Designing a minibinder against a Clostridium sigma-70 family factor

The target is a sigma-70 family RNA polymerase sigma factor from Clostridium, possibly just one domain of it. The site is helical, with hydrophobic side chains set among charged and polar ones, and the binder is a 75-residue miniprotein with two helices.

Target sequence: MRKYELIKTTKNLLENISNMREQLKNELELIPKIQKVKINILFRILNNLDSEHQQLIAYKHFEKKKYSEIAVLLRVDARTITRRLNKIYLKVGRLIYGFEDELVDMLDEALLN

Starting binder: SKEEIREEFSELRKYHKEKKVLVLKIIVEKYGHTDPEKALEKIERVKKAFVKHMKEILELEEEFLEKEEEEEEEQ

Here is the predicted structure of the unmutated complex.
């Protein structure tokens, strides 16, 4: 999986963070075990971030703020917010989605399930 | 608990190992006959990336186990 795809995929994953939290609370028997594991590890990773990075995740994905709003609140350029969030997405995505590199992603069509 | 952390990371490693196996199979199927030198190069890159990733996962697991132990001792 390419770097930008990994960032995009991880960002989309985090857009459903409140739903993931509800899934853990209800312990739904129908969700796959690996999905529960990924959610648990995701929250462990997020809780281990330093306070600055936890604040960015909270603003963006829990409070659903736009990049421009976050930039105003933190008194930094919106480009800096994007860069910092993308570093978090990349770190989380590598740990959750694995070791995939750009050469392997070229084989996507051959995965029939 | 420490047991929950170990189980979660064991399942994550198992998941990525299965994914590695599928990726290696695809490389062999796609390139093995047409460009075997390219297939071998890709296989080696996948194996190296997998080892590096498992090491990162292990280090993270150890970090969470250490934090969990510290919390248990403070109680």
């Amino acid at each position: 999986m390419r770097k930008y795809e990994l960032i995009k995929t991880t960002k989309n994953l985090l857009e459903n963070i409140s739903n993931m939290r509800e899934q853990l609370k209800n312990e739904l028997e129908l969700i796959p075990k690996i999905q529960k594991v990924k959610i648990n590890i995701l929250f462990r990773i997020l809780n281990n971030l330093d306070s600055e990075h936890q604040q960015l995740i909270a603003y963006k994905h829990f409070e659903k703020k736009k990049y421009s709003e976050i930039a105003v609140l933190l008194r930094v350029d919106a480009r800096t917010i994007t860069r910092r969030l993308n570093k978090i997405y990349l770190k989380v995505g590598r740990l959750i989605y694995g070791f995939e590199d750009e050469l392997v992603d070229m084989l996507d069509e051959a995965l029939l399930n | 608990s420490k047991e929950e952390i170990r189980e979660e990371f064991s399942e994550l490693r198992k998941y990525h190992k299965e994914k590695k196996v599928l990726v290696l199979k695809i490389i062999v199927e796609k390139y093995g006959h047409t460009d075997p030198e390219k297939a071998l190069e890709k296989i080696e890159r996948v194996k190296k990336a997998f080892v590096k990733h498992m090491k990162e996962i292990l280090e993270l697991e150890e970090e969470f186990l250490e934090k969990e132990e510290e919390e248990e001792e403070e109680q």

All structures and outcomes here are computed, so any change in binding is a prediction and not a measurement. Each step makes replacements in the template, meaning the best binder so far, and is judged against it.

Step 1. K42L/I57L/E63K gives a better predicted binder and becomes the template. On the second helix, Lys42 has no steady partner, whereas leucine just reaches target Ala110, a suitably nonpolar neighbor. Leu57 grazes target Leu95 as isoleucine did, and Lys63 gives up the glutamate's hydrogen bond to target Asn48. Elsewhere, binder Leu12 and His16 gain packing on target Lys38 and Phe99. Added nonpolar contact may outweigh the polar losses, but no single replacement can be credited.

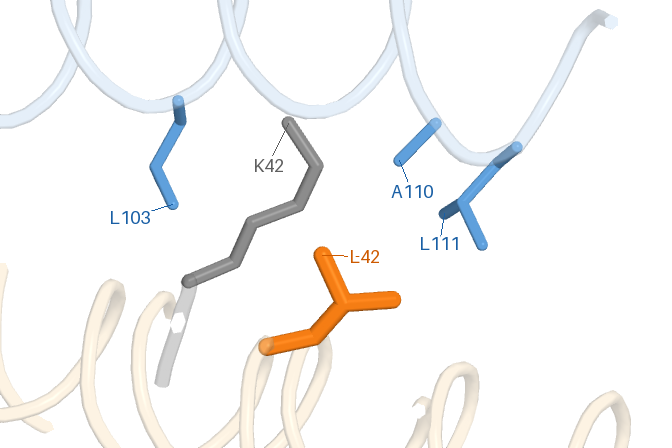
K42L near target Leu103, Ala110 and Leu111, with the old side chain in gray, the new one in orange and target residues in blue. These views use one predicted model apiece and draw its polar contacts as dashes; only those that persist from model to model count as bonds in the text.

Step 2. With H16N/Y31F the design is again a better predicted binder, and both replacements are kept. On the first helix, Asn16 lies against target Phe99 as histidine did. Removing the hydroxyl at position 31 exchanges a hydrogen bond to the backbone of target Ala110 for packing on that residue. A plain aromatic ring may suit this nonpolar patch, though the gain belongs to the pair.

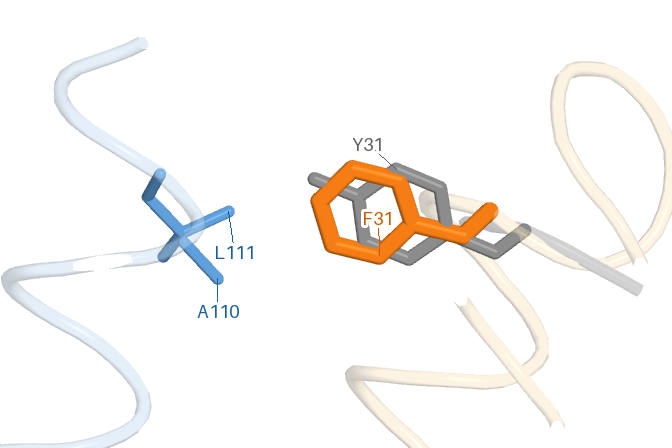
Y31F beside target Ala110 and Leu111.

Step 3. L12I/N16Q is a poorer predicted binder. Ile12 keeps the leucine's contacts with target Lys38 and Ile41 and adds Val37, while Gln16 still meets target Phe99. The contacts do not explain the drop, although isoleucine's branch next to the backbone may sit less comfortably in the helix.

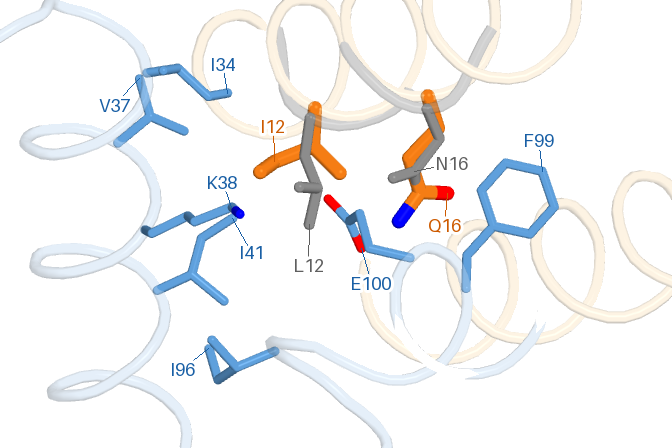
L12I/N16Q with target Val37, Lys38, Ile41 and Phe99.

Step 4. E11W/N16Q/K19A makes a much poorer predicted binder. Binder Glu11 rests on target Lys33 and Val37 and forms a salt bridge with the lysine. Tryptophan keeps the packing but cannot pair with the charge. Gln16 stays on target Phe99, Ala19 loses a faint contact with target Glu100, and binder Tyr15 loses its hydrogen bond to that glutamate. The missing polar interactions plausibly contribute.

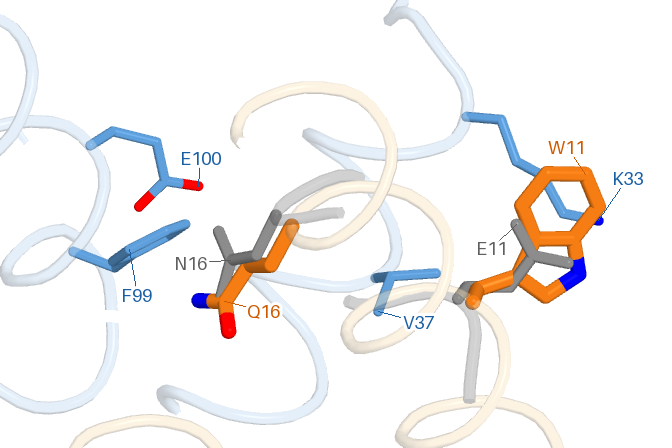
E11W/N16Q with target Lys33, Val37, Phe99 and Glu100.

Step 5. E8F/E11F/V46Y is also a much poorer predicted binder, and no reliable pose emerges. In the template, Glu8 hydrogen-bonds to target Asn40, leans on Ile41 and forms a salt bridge with Arg44. The phenylalanines remove the acids facing both Arg44 and Lys33, while tyrosine adds bulk where binder Val46 meets target Leu103 and Met106. Lost charge pairing or crowding could be responsible.

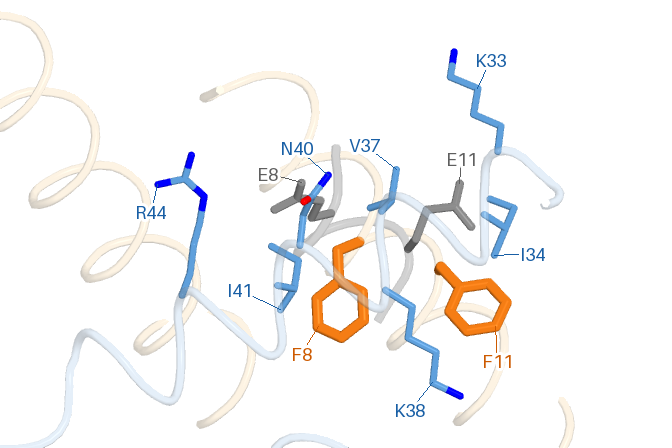
E8F/E11F with target Lys33, Val37, Asn40, Ile41 and Arg44.

Step 6. E8D/A49L/F50L yields a poorer predicted binder. Asp8 keeps the charge and the hydrogen bond to target Asn40, but the salt bridge to Arg44 goes, presumably because aspartate is shorter. On the second helix, Leu49 contacts target Glu102 and Leu103 where alanine touched Phe99 and Glu102. Leu50 fails to keep the phenylalanine's hold on target Phe99, so two separate parts of the interface give up contacts.

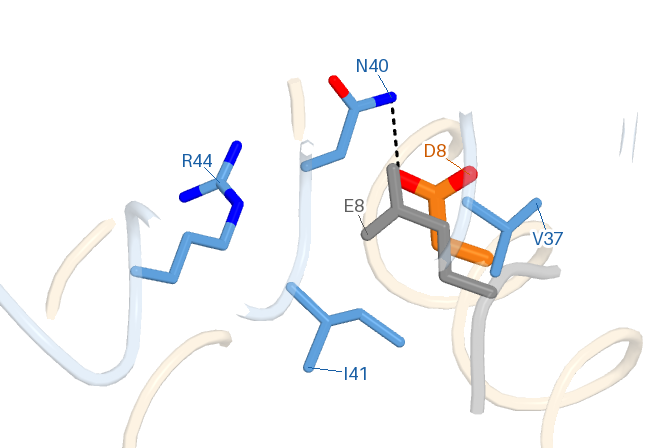
E8D near target Val37, Asn40, Ile41 and Arg44.

Step 7. A much poorer predicted binder results from F50I/L57A/K67R. Ile50 still touches target Phe99, but without an aromatic ring, and Ala57 no longer reaches target Leu95. Arg67 keeps the lysine's hydrogen bond to target Asn48 and adds one to the backbone of Asn47. That bond apparently cannot make up for smaller hydrophobic side chains and the loss of binder Lys20's packing on Phe99.

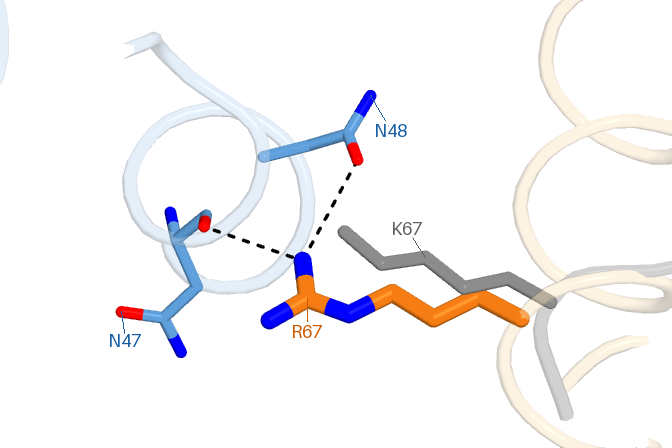
K67R beside target Asn47 and Asn48.

Step 8. F50N/F64H is a far poorer predicted binder, with no dependable pose. In the template, Phe50 sits against target Phe99, and Phe64 covers target Arg44, Ile45 and Asn48. Both replacements put a smaller, more polar group in place of a hydrophobic ring, suggesting that at least one of these rings is an anchor.

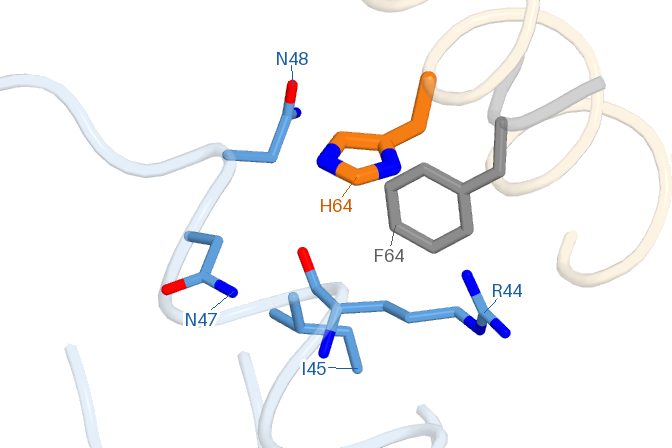
F64H laid onto the template's pose, with target Arg44, Ile45, Asn47 and Asn48.

Step 9. F9Y/V23Q/A49F produces a much poorer predicted binder. Tyr9 keeps the phenylalanine's contact with target Ile41. Val23 rests on target Leu103 and Leu107, where the polar glutamine finds no steady partner. Phe49 retains the alanine's contact with target Phe99 but not with Glu102. An amide facing leucines and a large ring in a small residue's place are both possible causes.

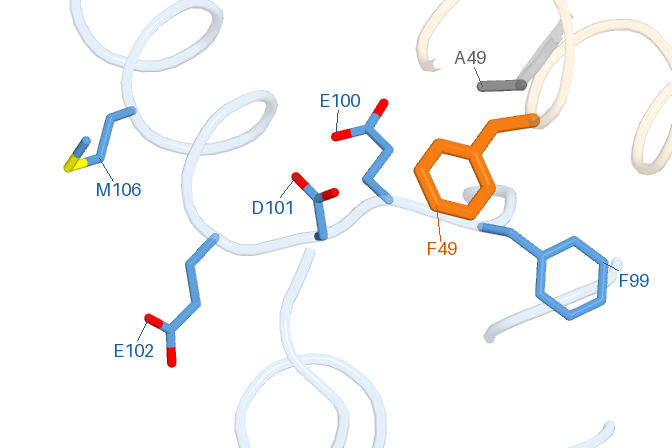
A49F near target Phe99, Glu102 and Met106.

Step 10. E8A/L12Y is a much poorer predicted binder and cannot be placed with confidence. Alanine can make none of Glu8's polar bonds to target Asn40 and Arg44. One helical turn away, tyrosine needs more room than Leu12 takes against target Lys38 and Ile41. Their effects cannot be separated here.

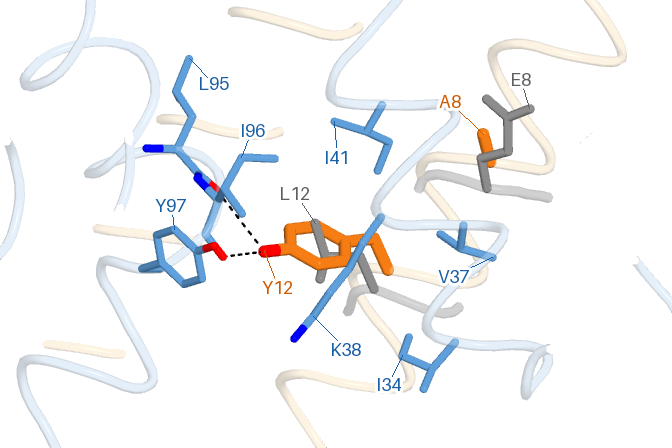
L12Y/E8A with target Val37, Lys38, Ile41 and Ile96.

Step 11. With E11M/K63Y/K67A, the result is a poorer predicted binder. Met11 preserves the packing on target Lys33 and Val37 but loses the salt bridge. Tyr63 packs against and hydrogen-bonds to target Asn48, which Lys63 only grazed, while Ala67 gives up its predecessor's bond to that residue. Since Asn48 is still engaged, the lost charge pair is a reasonable suspect.

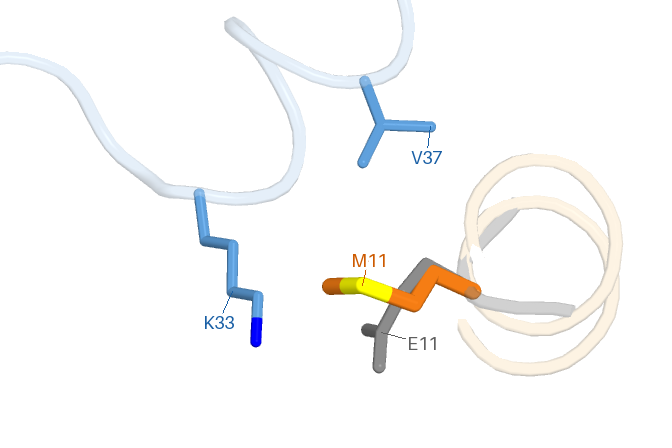
E11M beside target Lys33 and Val37.

Step 12. E8V/F31Y gives a far poorer predicted binder without a trustworthy pose. Valine cannot reproduce Glu8's bonds to target Asn40 and Arg44. Tyr31 restores the hydroxyl near target Ala110, which earlier templates carried while still docking, so position 8 is the likelier source of trouble.

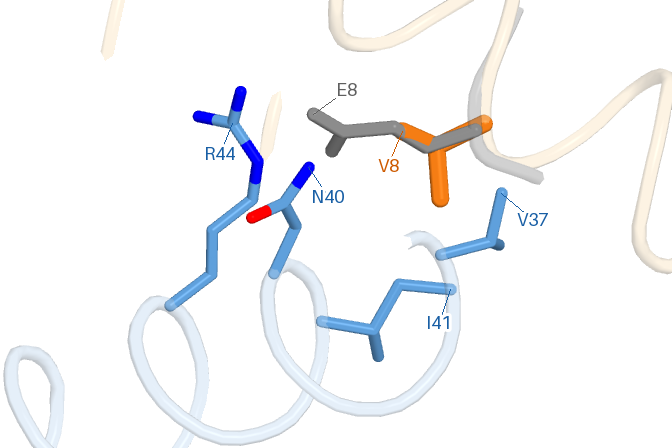
E8V laid onto the template's pose, with target Val37, Asn40, Ile41 and Arg44.

Step 13. V23G/E56P/K63L is a better predicted binder and becomes the new template. Gly23 only brushes target Leu103 and Leu107, where valine packed, but binder Ile27 now settles on Leu107. Pro56 just reaches target Leu95, whereas the glutamate had no steady partner, and Leu63 grazes target Asn48 as lysine did. Binder His53 gains a hydrogen bond to the backbone of target Gly98, although binder Lys52 comes near the like-charged target Arg2. Glycine and proline usually destabilize helices, so a small adjustment in how the helices sit is only a tentative explanation.

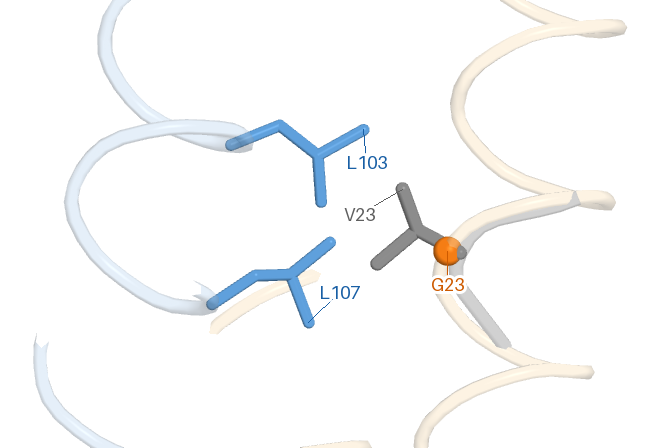
V23G beside target Leu103 and Leu107.

Step 14. E11Q/L42R/K52P makes a poorer predicted binder. Gln11 has nearly the glutamate's shape and keeps its packing, but lacks the salt bridge to target Lys33. Arg42 still touches target Ala110, now bringing a charge to a nonpolar patch, and binder Phe31 loses contact with target Leu111. Pro52 removes the repulsion from target Arg2 along with a salt bridge to target Glu102. Any of these could contribute.

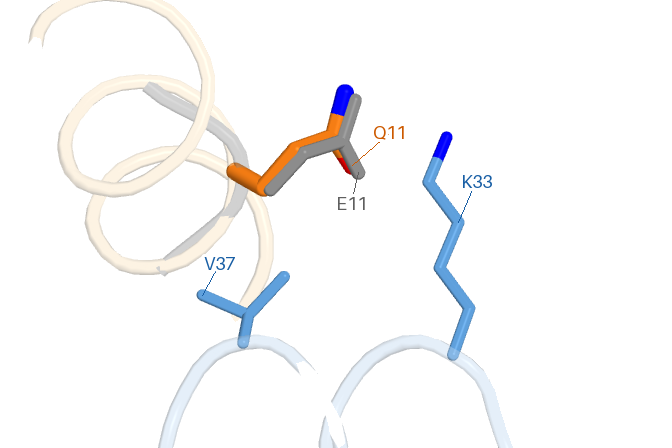
E11Q beside target Lys33 and Val37.

Step 15. E4D/L60A is about equal to the template as a predicted binder and is not kept. Either acid at position 4 only skims target Arg44. Ala60 keeps the leucine's contact with target Leu95 but loses Ile45, suggesting that a large side chain is dispensable here. Binder Leu12 and Tyr15 also stop packing on target Lys38, so those losses alone probably do not explain the earlier drops.

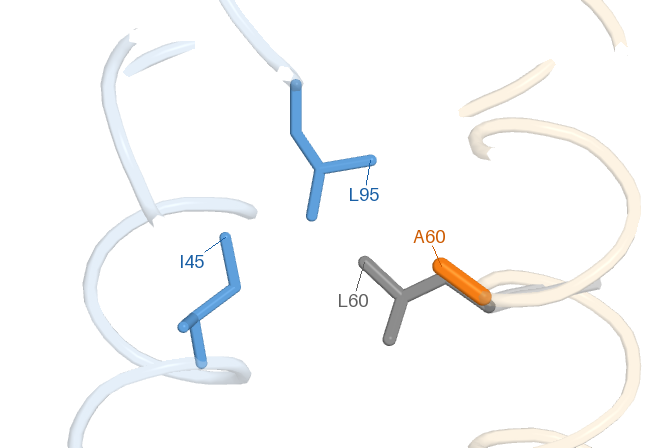
L60A near target Ile45 and Leu95.

Step 16. K20R/V46A/M54L leaves predicted binding essentially unchanged, and the template stays. Arg20 lies on target Phe99 as lysine did, and Leu54 loses the methionine's marginal contact with that ring. Ala46 only skims target Phe99, Leu103 and Met106, which valine packed against. Binder Leu42 picks up Met106, perhaps compensating.

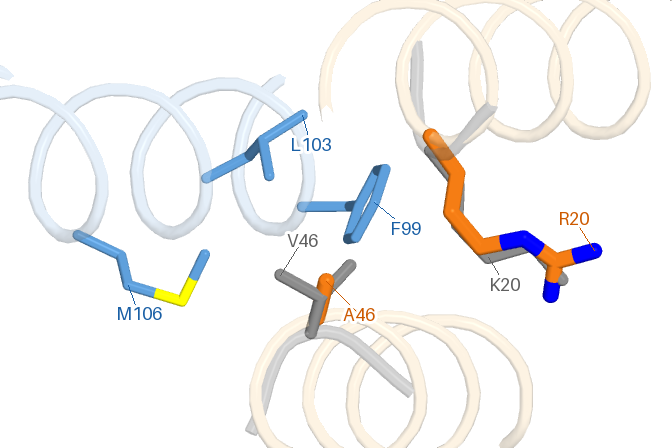
V46A/K20R with target Phe99, Leu103 and Met106.

Step 17. E8T/L12Y/A49T is a poorer predicted binder. Tyr12 reaches further than leucine, adding target Val37 and Ile96 and hydrogen-bonding to the backbone of Leu95 and Ile96. Thr49 adds target Met106 to the alanine's contacts. Thr8, however, only packs on target Val37 and Ile41, with no bond to Asn40 or Arg44. Tyrosine can evidently fit at position 12 in the model, but the extra contacts do not seem to repay the loss of Glu8.

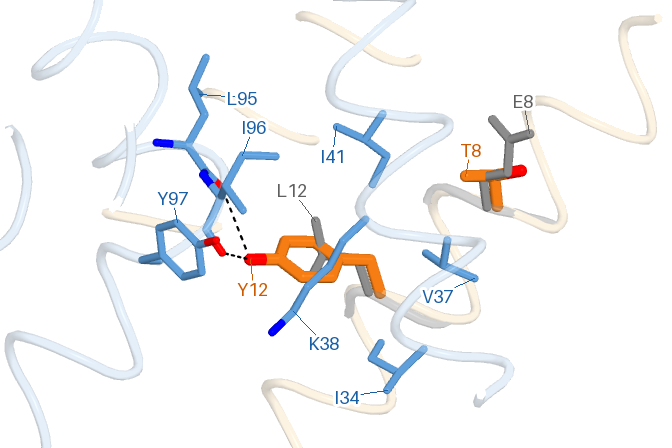
L12Y/E8T with target Val37, Lys38, Ile41, Leu95 and Ile96.

Step 18. E8D/H53Y/L60N gives a much poorer predicted binder, and the pose shifts. His53 normally rests on target Gly98 and Phe99, hydrogen-bonding to the Gly98 backbone and to Glu102. The larger tyrosine ends up against target Met106 and Glu109 instead. Asp8 and Asn60 make no steady contacts. Alanine was tolerated at position 60 and an earlier Asp8 variant still reached target Asn40, so the move may stem from losing the histidine or from placing an amide against hydrophobic residues.

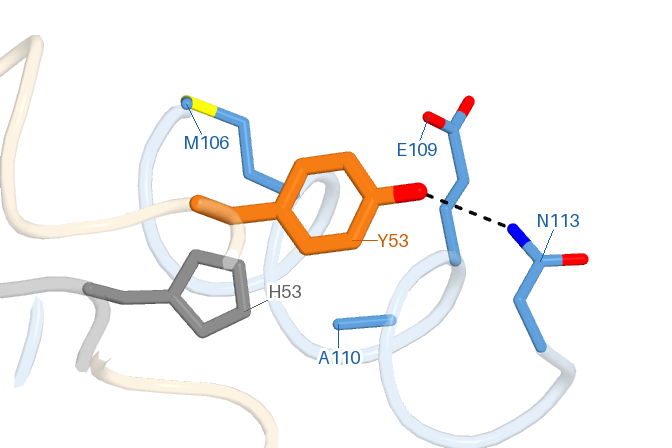
H53Y with the template laid onto the new pose, near target Met106, Glu109 and Ala110.

Step 19. L12V/N16I/V46Y is a much poorer predicted binder. The shorter Val12 keeps target Ile41 but loses Lys38. Ile16 stays on target Phe99, and Tyr46 touches the same target residues as valine: Phe99, Leu103 and Met106. Binder His53 loses its bond to the target Gly98 backbone, and binder Ile26 comes off target Leu107. The bulky tyrosine may be wedging this region apart, though it is never tested alone.

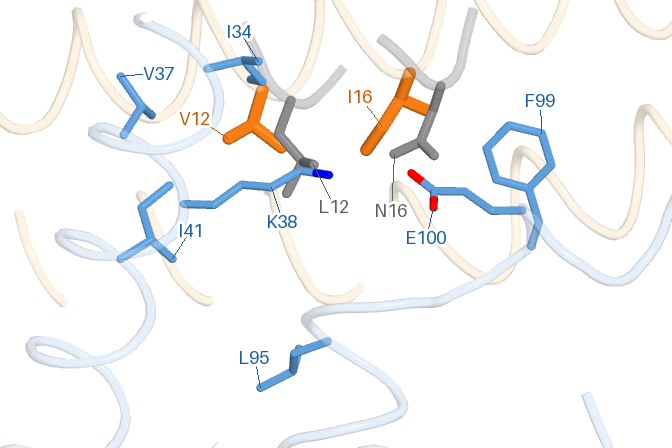
L12V/N16I with target Lys38, Ile41 and Phe99.

The best design overall is the template from step 13, which differs from the start by H16N/V23G/Y31F/K42L/E56P/I57L/E63L. It is a far better predicted binder than the starting design, and its interface is modelled with confidence.

Final binder: SKEEIREEFSELRKYNKEKKVLGLKIIVEKFGHTDPEKALELIERVKKAFVKHMKPLLELEELFLEKEEEEEEEQ

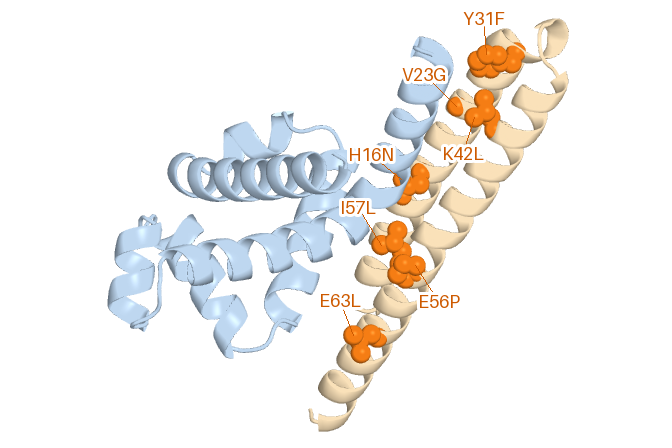
The whole final complex, with the target in pale blue, the binder in pale orange and side chains that differ from the start as orange spheres.

Because the replacements come in groups, what this target wants has to be inferred from recurring patterns. On the first helix, the predictions favor glutamate at binder position 8, reaching target Asn40 and Arg44, and at position 11, pairing with target Lys33. Every variant that replaces either is a poorer predicted binder, even with aspartate at 8 or glutamine at 11. Leu12 against target Ile41 likewise fares better than any alternative tried.

Around target Phe99, the predictions favor aromatic Phe50, the hydrogen bonds of His53, compact Asn16 and small side chains at binder positions 46 and 49. Binder Phe64 covers target Ile45, while Ile26, Ile27, Phe31 and Leu42 give nonpolar cover to the patch formed by target Leu107, Ala110 and Leu111. Binder positions 4, 20, 54 and 60 appear to tolerate conservative or smaller nonpolar replacements.

The predictions argue against removing the two glutamates, enlarging positions 46, 49 or 53, and putting polar side chains in place of hydrophobic ones at 23, 50, 60 or 64. Extra contacts alone do not make a better predicted binder when those charge pairs and packed surfaces are given up.